Designing a minibinder against a Bacillota HD domain-containing protein

Target, an HD domain-containing protein from Bacillota: MAAWQRVIDLFRFKLRKDDRQLAESYLEEAGLFLFNQMSYADQKHAVNVGRYLLSDKIDTTGADLKLLIKAALLHDVGKVKGEIAWWNRIIVGVIRRFFPKLRQKRAKRGEAGLGHALYVDLSHPDRGAYMAQSLGIDPTVVSLIKHHHDPLNEQASLELALLQIADAKS

Starting binder: MFDEVEGAFYQDIAKILENGENPFNKSEDEVRAMADDMFDKRLALYKENFGEEADDLDEDEARDSFRSQFFHMWETLKEIYDEANA

Folding the sequences together gives this model.
């Protein structure tokens, strides 16, 4: 097997059993289908967000916790595995946090490489919401996926605010 | 966003950037050492995940390929930093 394909194998991890069990305990068939289309890195991140929301580090009183955890597990499903190279995930993360004006400037749909990775980063909430809606996922969860990067306003739900906090901490 | 290996590297870079400093003024030898560190962590996870199937991996060839990818990433980050601070 070529060395390039072996490097790809290094990034095709499976979740550990306790992480997988968390996703399976909250997601039904449609949700698991979407979850399984994410890369290992995105699956692990999603599980970490869910664990943070279940922890004693955050007060979720008043939230619909079941829907919130489903949203945490599914919020990045617009990032399909194999679409974005691992080095571009890191570059995008740095640009998003430290050089955000360059994200809009350089994003370009349809190219492999950094331009497309930035486009996916910008568009994945809408892409994920469309995918989830198409499979009949609960509309509240679909809305949380769609808006999980939106600036909070006075009308934002408690669940959206909590999801954004947990996403930032994880 | 990141798994534990990607996240560790990201956090190292983020701490330097948070302080207003340029993390990308490193020698080729230093960058190679950083690439090797990340590769070693990835390889360990791969061996844990795949067990005996991991024995089929040509580790030297995989390391060389990973180094090339890491150098590409590093140079791109450096270019982005320079563009943002021009």
């Amino acid at each position: 097997m070529a060395a390039w394909q072996r490097v790809i194998d290094l990034f095709r991890f499976k979740l550990r059993k306790d992480d997988r069990q968390l996703a399976e305990s909250y997601l039904e068939e449609a949700g698991l289908f979407l979850f399984n289309q994410m890369s290992y890195a995105d699956q692990k991140h999603a599980v970490n967000v869910g664990r943070y929301l279940l922890s004693d580090k955050i007060d979720t009183t008043g939230a619909d916790l079941k829907l919130l955890i489903k949203a945490a597990l599914l919020h990045d499903v617009g990032k399909v595995k194999g679409e974005i190279a691992w080095w571009n995930r890191i570059i995008v993360g740095v640009i998003r946090r430290f050089f955000p004006k360059l994200r809009q400037k350089r994003a370009k749909r349809g190219e492999a490489g950094l331009g497309h990775a930035l486009y996916v980063d910008l568009s994945h909430p809408d892409r994920g919401a469309y995918m989830a809606q198409s499979l009949g996922i609960d509309p509240t969860v679909v809305s949380l996926i769609k808006h999980h990067h939106d600036p909070l306003n006075e009308q934002a739900s408690l669940e959206l605010a909590l999801l954004q906090i947990a996403d930032a901490k994880s | 966003m990141f798994d534990e290996v990607e996240g560790a590297f990201y956090q190292d870079i983020a701490k330097i950037l948070e302080n207003g400093e340029n993390p990308f003024n490193k020698s080729e030898d230093e960058v190679r050492a950083m690439a090797d560190d990340m590769f070693d962590k990835r390889l360990a996870l791969y061996k844990e995940n795949f067990g005996e199937e991991a024995d089929d991996l040509d580790e030297d060839e995989a390391r060389d390929s990973f180094r090339s990818q890491f150098f590409h990433m590093w140079e791109t980050l450096k270019e982005i930093y320079d563009e943002a601070n021009a």

Every structure and outcome here is a computed view of the interface, and none has been measured in a laboratory.

1. What does Asn49Gln/Gln69Glu do to the starting binder, our reference? Predicted binding is about the same, so the reference stays. Binder Gln49 keeps the hydrogen bond to the backbone of target Lys14, and Glu69 still hydrogen-bonds to target Trp86 while lying against Trp86 and Trp87. An amide and a carboxylate can both accept a hydrogen bond from tryptophan, which may explain the tolerance.

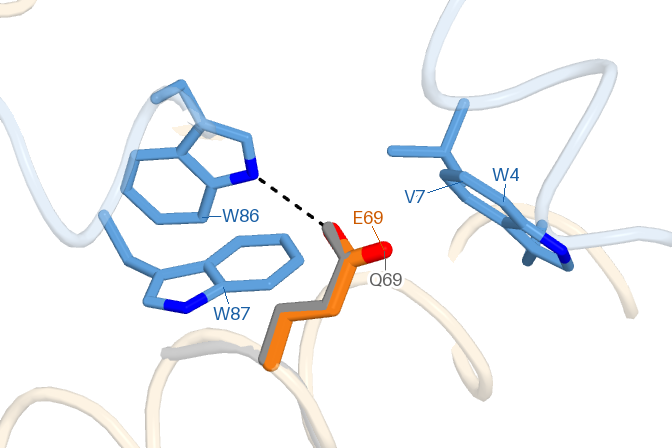
Gln69Glu beside target Trp86 and Trp87, with the old side chain gray, the new one orange and target residues blue. The close-ups each come from a single predicted structure, whose polar contacts are dashed; only those that persist from model to model count as bonds in the text.

2. How does Glu18Asp/Leu45Lys/Met73Arg fare? It is predicted to impair binding severely. Binder Asp18 retains the salt bridge to target Arg97, and Lys45 still meets target Phe13. Binder Met73, however, lies among target Trp86, Trp87, Ile90 and Ile91, and arginine loses Trp86 and Ile90. Binder Gln69 also parts from Trp86. A charge on this nonpolar patch is a likely cause.

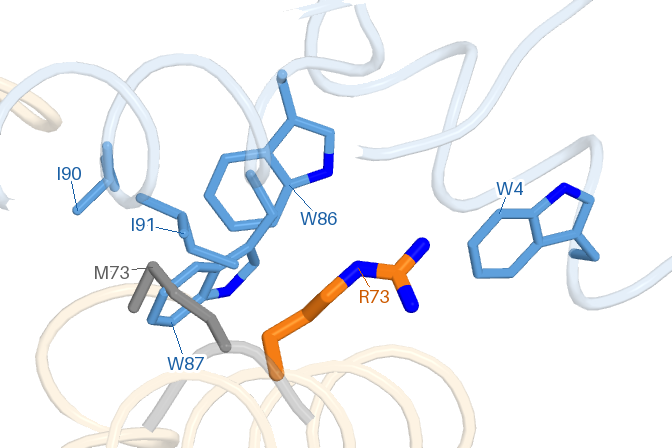
Met73Arg with target Trp86, Trp87, Ile90 and Ile91.

3. What follows from Arg42Phe/Leu43Ile/Phe50Leu, all in helix 2? The mutant is roughly level with the reference by the score. Phe42 removes a positive charge near target Arg89 and trades target Phe11 for Trp4, while Leu50 reaches target Leu10. The binder shifts, and its Met38 leaves target Trp86, so gains and losses may cancel.

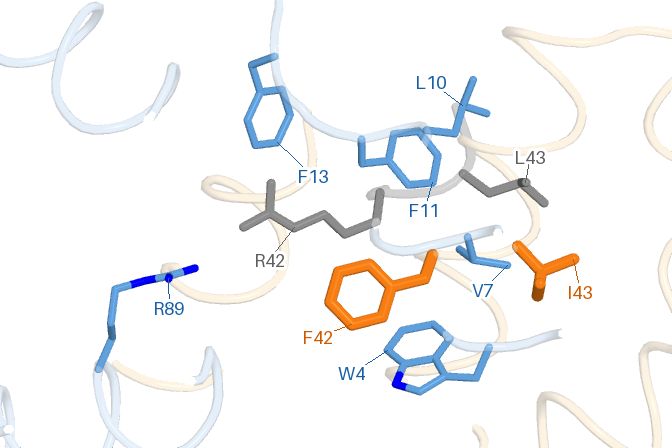
Arg42Phe/Leu43Ile with target Trp4, Val7, Phe11 and Arg89.

4. Does Leu17Ile/Met73Gln change anything? Predicted binding is weaker. Binder Ile17 still rests on target Phe98. Gln73 gains a hydrogen bond to the backbone of target Trp87 but gives up Trp86 and Ile90, suggesting that a polar bond does not make up for methionine's broad nonpolar contact.

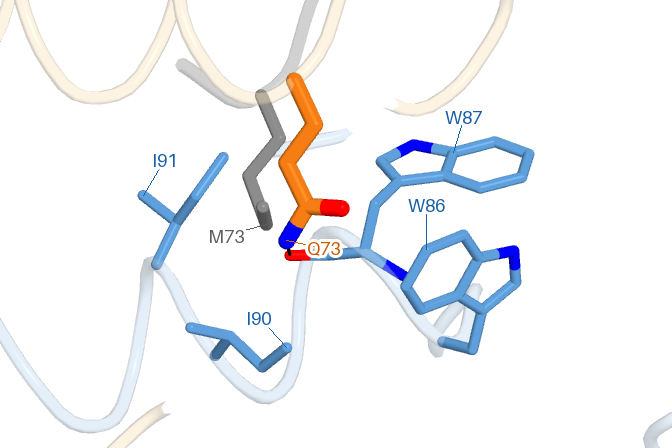
Met73Gln with target Trp86, Trp87, Ile90 and Ile91.

5. What about Met1Gln/Phe2Tyr/Met73Val? The result is a predicted loss. Binder Tyr2 adds a hydrogen bond to the backbone of target Arg89, but Gln1 only grazes target His45, which methionine leans on. Val73 is nonpolar yet also loses target Trp86 and Ile90, so reach probably matters here as well as polarity.

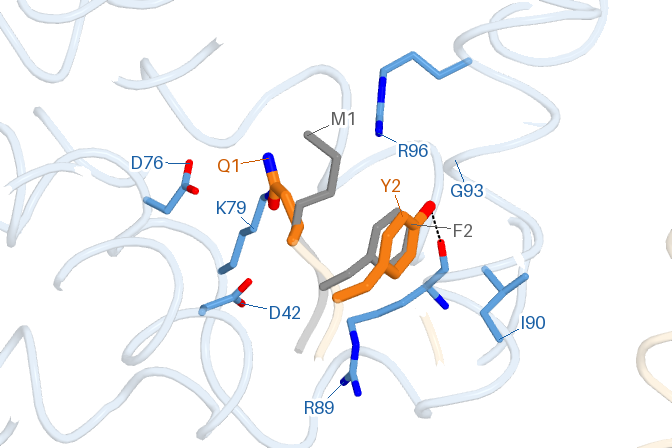
Met1Gln/Phe2Tyr with target Asp42, Arg89 and Ile90.

6. How does the interface respond to Phe2Pro/His72Arg? Predicted binding hardly changes. Binder position 2 lets go of target Arg89 and Ile90, and position 72 lets go of target Trp87. Neither new side chain finds a lasting partner, so the original contacts appear dispensable in this setting.

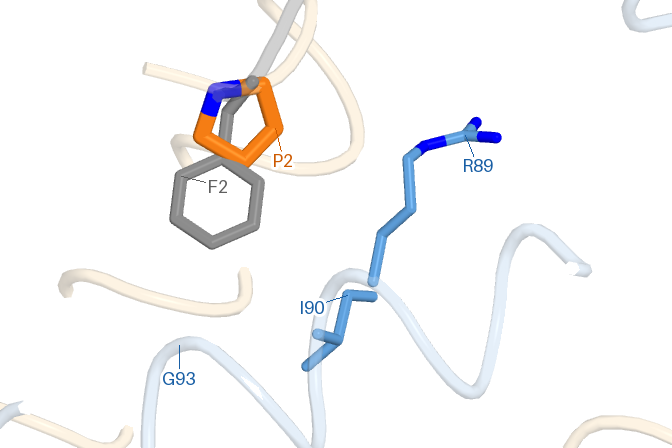
Phe2Pro with target Arg89, Ile90 and Gly93.

7. What comes of Phe9Tyr/Leu17Met in helix 1? There is no clear predicted gain or loss. Binder Tyr9 loses its hold on target Ile90, while the flexible Met17 spreads from target Phe98 to Val94 and Phe99 as well. One mutation may offset the other.

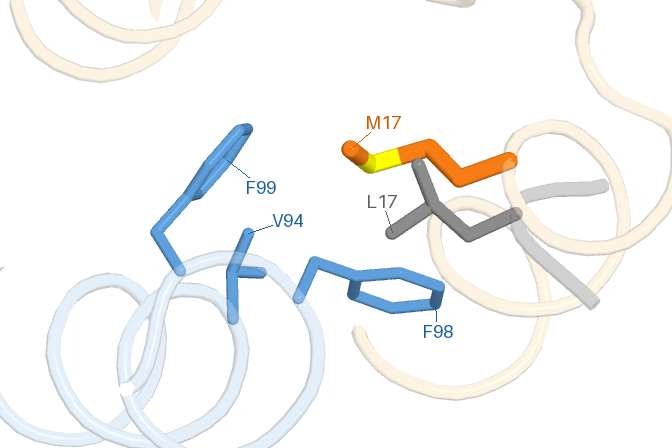
Leu17Met with target Val94, Phe98 and Phe99.

8. Does Asn25Pro/Ser65Leu make a difference? By the score, it about ties the reference. Binder position 25 sits in a loop with no persistent target contact before or after. Leu65, in helix 4, settles against target Ala3, Trp4 and Val7, where serine makes little contact. Covering more surface does not automatically improve a design.

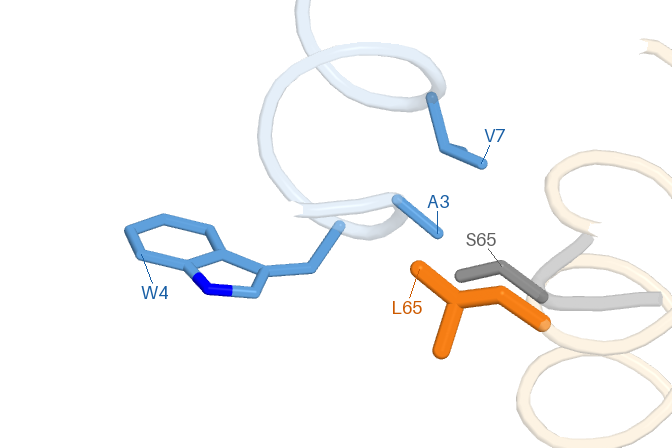
Ser65Leu with target Ala3, Trp4 and Val7.

9. What happens with Ala14Glu/Arg42Lys? Predicted binding is stronger, and this mutant becomes the reference. Binder Glu14 stays against target Phe98 and adds a salt bridge to Arg97. Lys42 keeps target Phe11 without arginine's close approach to the like-charged Arg89, and the backbone of binder Met1 gains hydrogen bonds to target Asp42 and Arg89. Better charge pairing is a plausible reason, though neither mutation is tested alone.

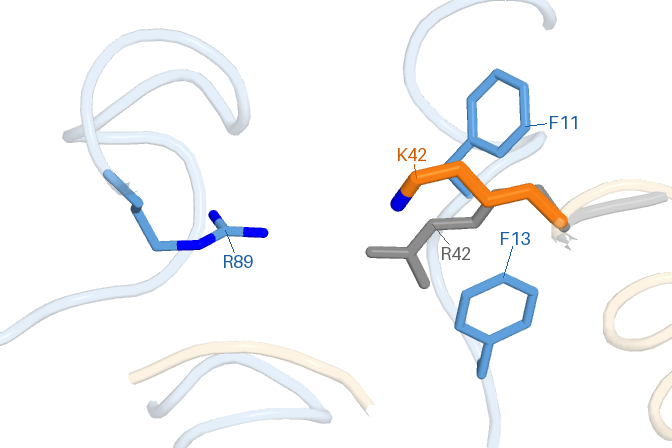
Arg42Lys with target Phe11, Phe13 and Arg89.

10. How does Ala62Phe/Ile80Glu compare with this reference? It is far inferior by the score, and the binder cannot be placed reliably on the target. In the reference, Ile80 sits against target Ile95 and Phe99, while Ala62 just brushes target Leu10. A carboxylate could be costly on that greasy surface, or the new ring could crowd its neighbors, but there are no trustworthy new contacts to decide.

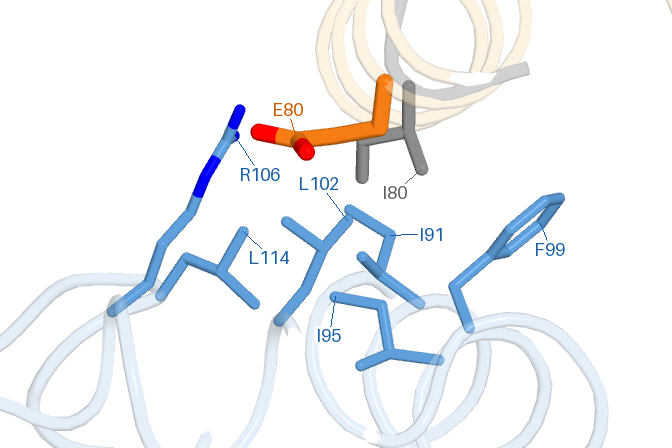
Ile80Glu laid onto the reference pose, with target Ile95, Phe99 and Leu102.

11. What is the effect of Asp3Val/Thr76Ala/Leu77Trp? The predicted loss is large, with no dependable bound arrangement. In the reference, Asp3 touches target Tyr40, Thr76 meets target Ile91, and Leu77 fits against target Ile91 and Val94. Tryptophan may be too bulky for leucine's place, although the other mutations could contribute.

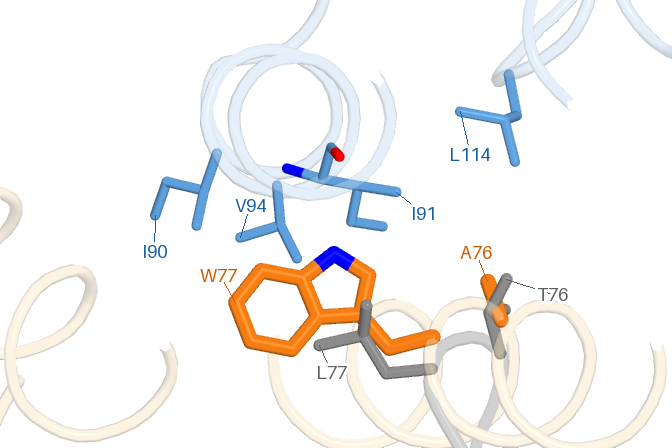
Thr76Ala/Leu77Trp with target Ile90, Ile91 and Val94.

12. Where does Ile13Leu/Asn49Gln/Asn85His lead? It is predicted to improve binding and is carried forward as the reference. Binder His85 rests on target Phe99, which asparagine scarcely reaches, and nearby Ile80 picks up target Leu102. Gln49 keeps the hydrogen bond to the backbone of target Lys14 and lies against that residue instead of Phe13. Leu13, like isoleucine, only skims target Val94. Since Asn49Gln also appears in the neutral first mutant, the added packing at the end of helix 4 is an attractive but unproven explanation.

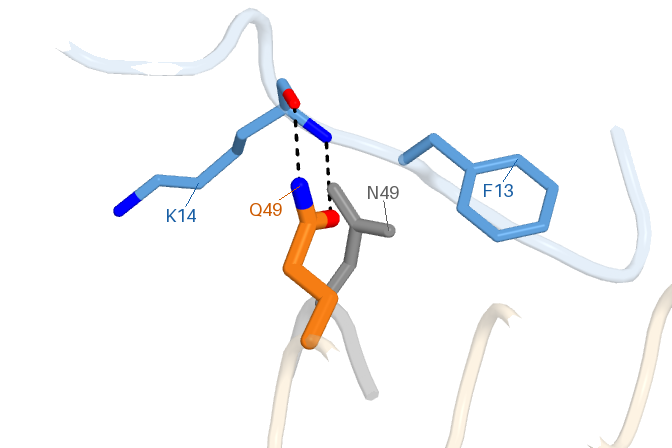
Asn49Gln with target Phe13 and Lys14.

13. What does Lys42Ser/Thr76Gln bring? It is predicted to diminish binding. The short Ser42 nearly loses target Phe11, while Gln76 maintains contact with target Ile91. The binder shifts, and its Met1 detaches from target Asp42, His45 and Arg89. Lysine's long carbon chain may supply packing that serine cannot.

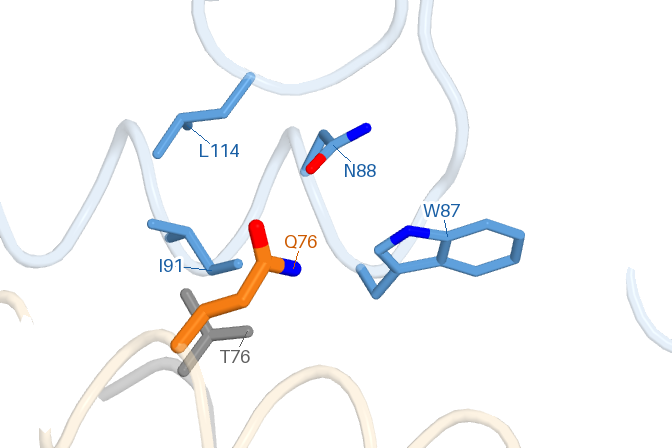
Thr76Gln with target Trp87, Asn88 and Ile91.

14. How does Phe9Met/Glu48Asp/Gln69Leu perform? Predicted binding is weaker. Binder Leu69 keeps target Trp87 but loses both packing and the hydrogen bond to Trp86. Met9 makes only faint contact with target Ile90, and Asp48 drops a marginal contact with target Arg16. Glutamate at 69 keeps the bond and is tolerated in the first mutant, which suggests that an acceptor is useful there.

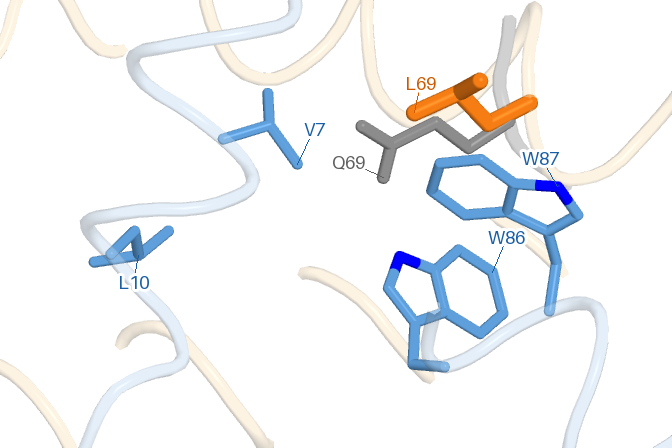
Gln69Leu with target Leu10, Trp86 and Trp87.

15. What should we expect from Met1Tyr/Glu14Asn/Leu17Glu? Predicted binding is much weaker. Binder Asn14 replaces the salt bridge to target Arg97 with a hydrogen bond and leaves Phe98. Glu17 loses target Val94 and puts a charge beside Phe98, while Tyr1 loses the backbone hydrogen bond to target Asp42. Helix 1 now seems to carry its charge in a less suitable place, facing nonpolar residues.

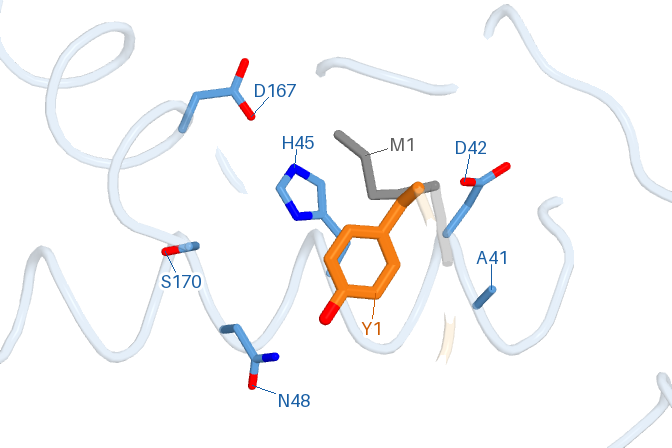
Met1Tyr with target Ala41, Asp42 and His45.

16. And Met38Tyr/Met73Leu/Ile80Phe? This mutant is greatly inferior by the score. Binder Phe80 extends to target Arg106 and Leu114, but His85 loses target Phe99. Binder Tyr38 and Phe70 both come away from target Trp86, and Leu73 misses target Trp87. Poorer coverage of the tryptophans may outweigh anything the larger ring at 80 offers.

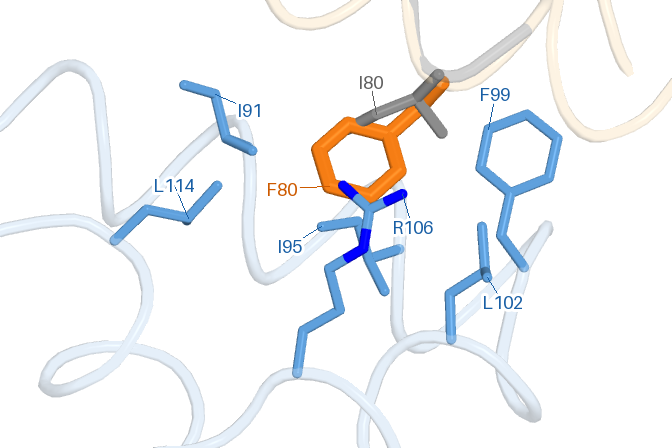
Ile80Phe with target Ile95, Phe99, Leu102, Arg106 and Leu114.

17. What results from Glu6Phe/Phe66Tyr? It is predicted to impair binding. Binder Phe6 lies against target Trp86 and Ile90 but cannot form glutamate's salt bridge to Arg89. Tyr66 keeps target Trp86 and exchanges Leu10 for Phe11. Binder Met1 also loses target Asp42, His45 and Arg89, so disruption of the polar network around Arg89 may be responsible.

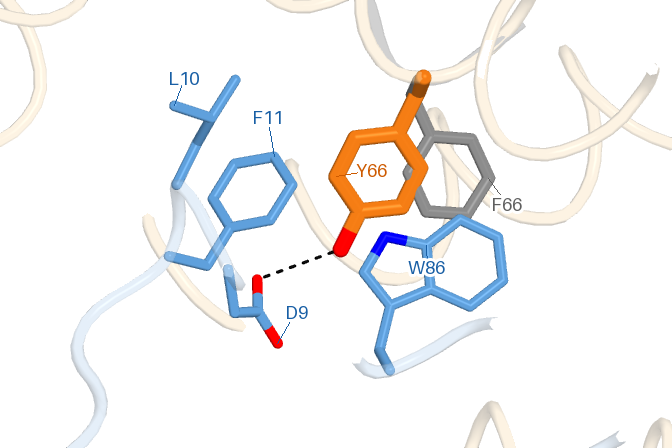
Phe66Tyr with target Leu10, Phe11 and Trp86.

18. How does Phe2Leu/Phe39Val/Met73Ala turn out? It gives a large predicted loss, and its position on the target is uncertain. Each mutation shrinks a nonpolar side chain: in the reference, Phe2 covers target Arg89 and Ile90, Phe39 meets target Phe11, and Met73 spans the tryptophan patch. Given the earlier tolerance of proline at 2, positions 39 and 73 are the likelier sources.

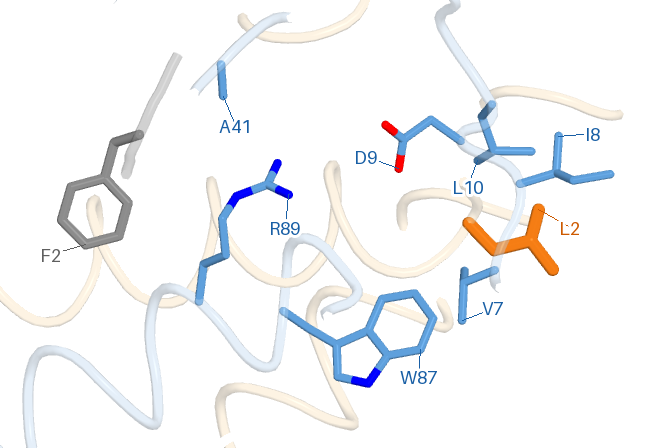
Phe2Leu laid onto the reference pose, with target Ala41, Trp87 and Arg89.

The best design by prediction is mutant 12, which carries Ile13Leu/Ala14Glu/Arg42Lys/Asn49Gln/Asn85His relative to the start and has a confidently modelled interface.

Final binder: MFDEVEGAFYQDLEKILENGENPFNKSEDEVRAMADDMFDKKLALYKEQFGEEADDLDEDEARDSFRSQFFHMWETLKEIYDEAHA

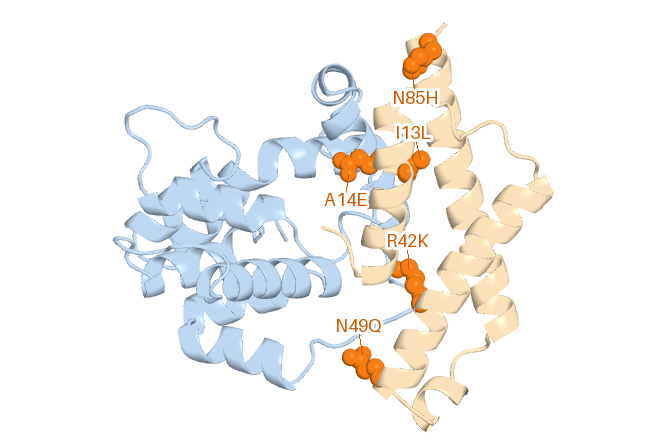
The whole final complex, with the target pale blue, the binder pale orange and side chains that differ from the start as orange spheres.

The predictions favor a binder that covers the target's nonpolar surface from Trp86 to Leu102 with closely fitting side chains. Because the mutations come in groups, each positional preference is an inference. Methionine at binder position 73 has the most support, since every mutant replacing it has weaker predicted binding. Around it, binder Met38, Phe66, Phe70 and a hydrogen-bond acceptor at 69 engage target Trp86. Aliphatic residues at binder positions 17, 77 and 80 cover the surface farther along, with His85 against target Phe99.

At the edges, the predictions favor acidic binder residues facing target arginines: position 6 toward Arg89, and 14 and 18 toward Arg97. They also favor binder Lys42 against target Phe11, an amide at 49 for the backbone of target Lys14, and preserved backbone hydrogen bonds at the binder's N terminus. They argue against charges at binder positions 17, 73 and 80, bulky rings at 38, 77 and 80, and trading established polar interactions at 6 or 69 for nonpolar side chains.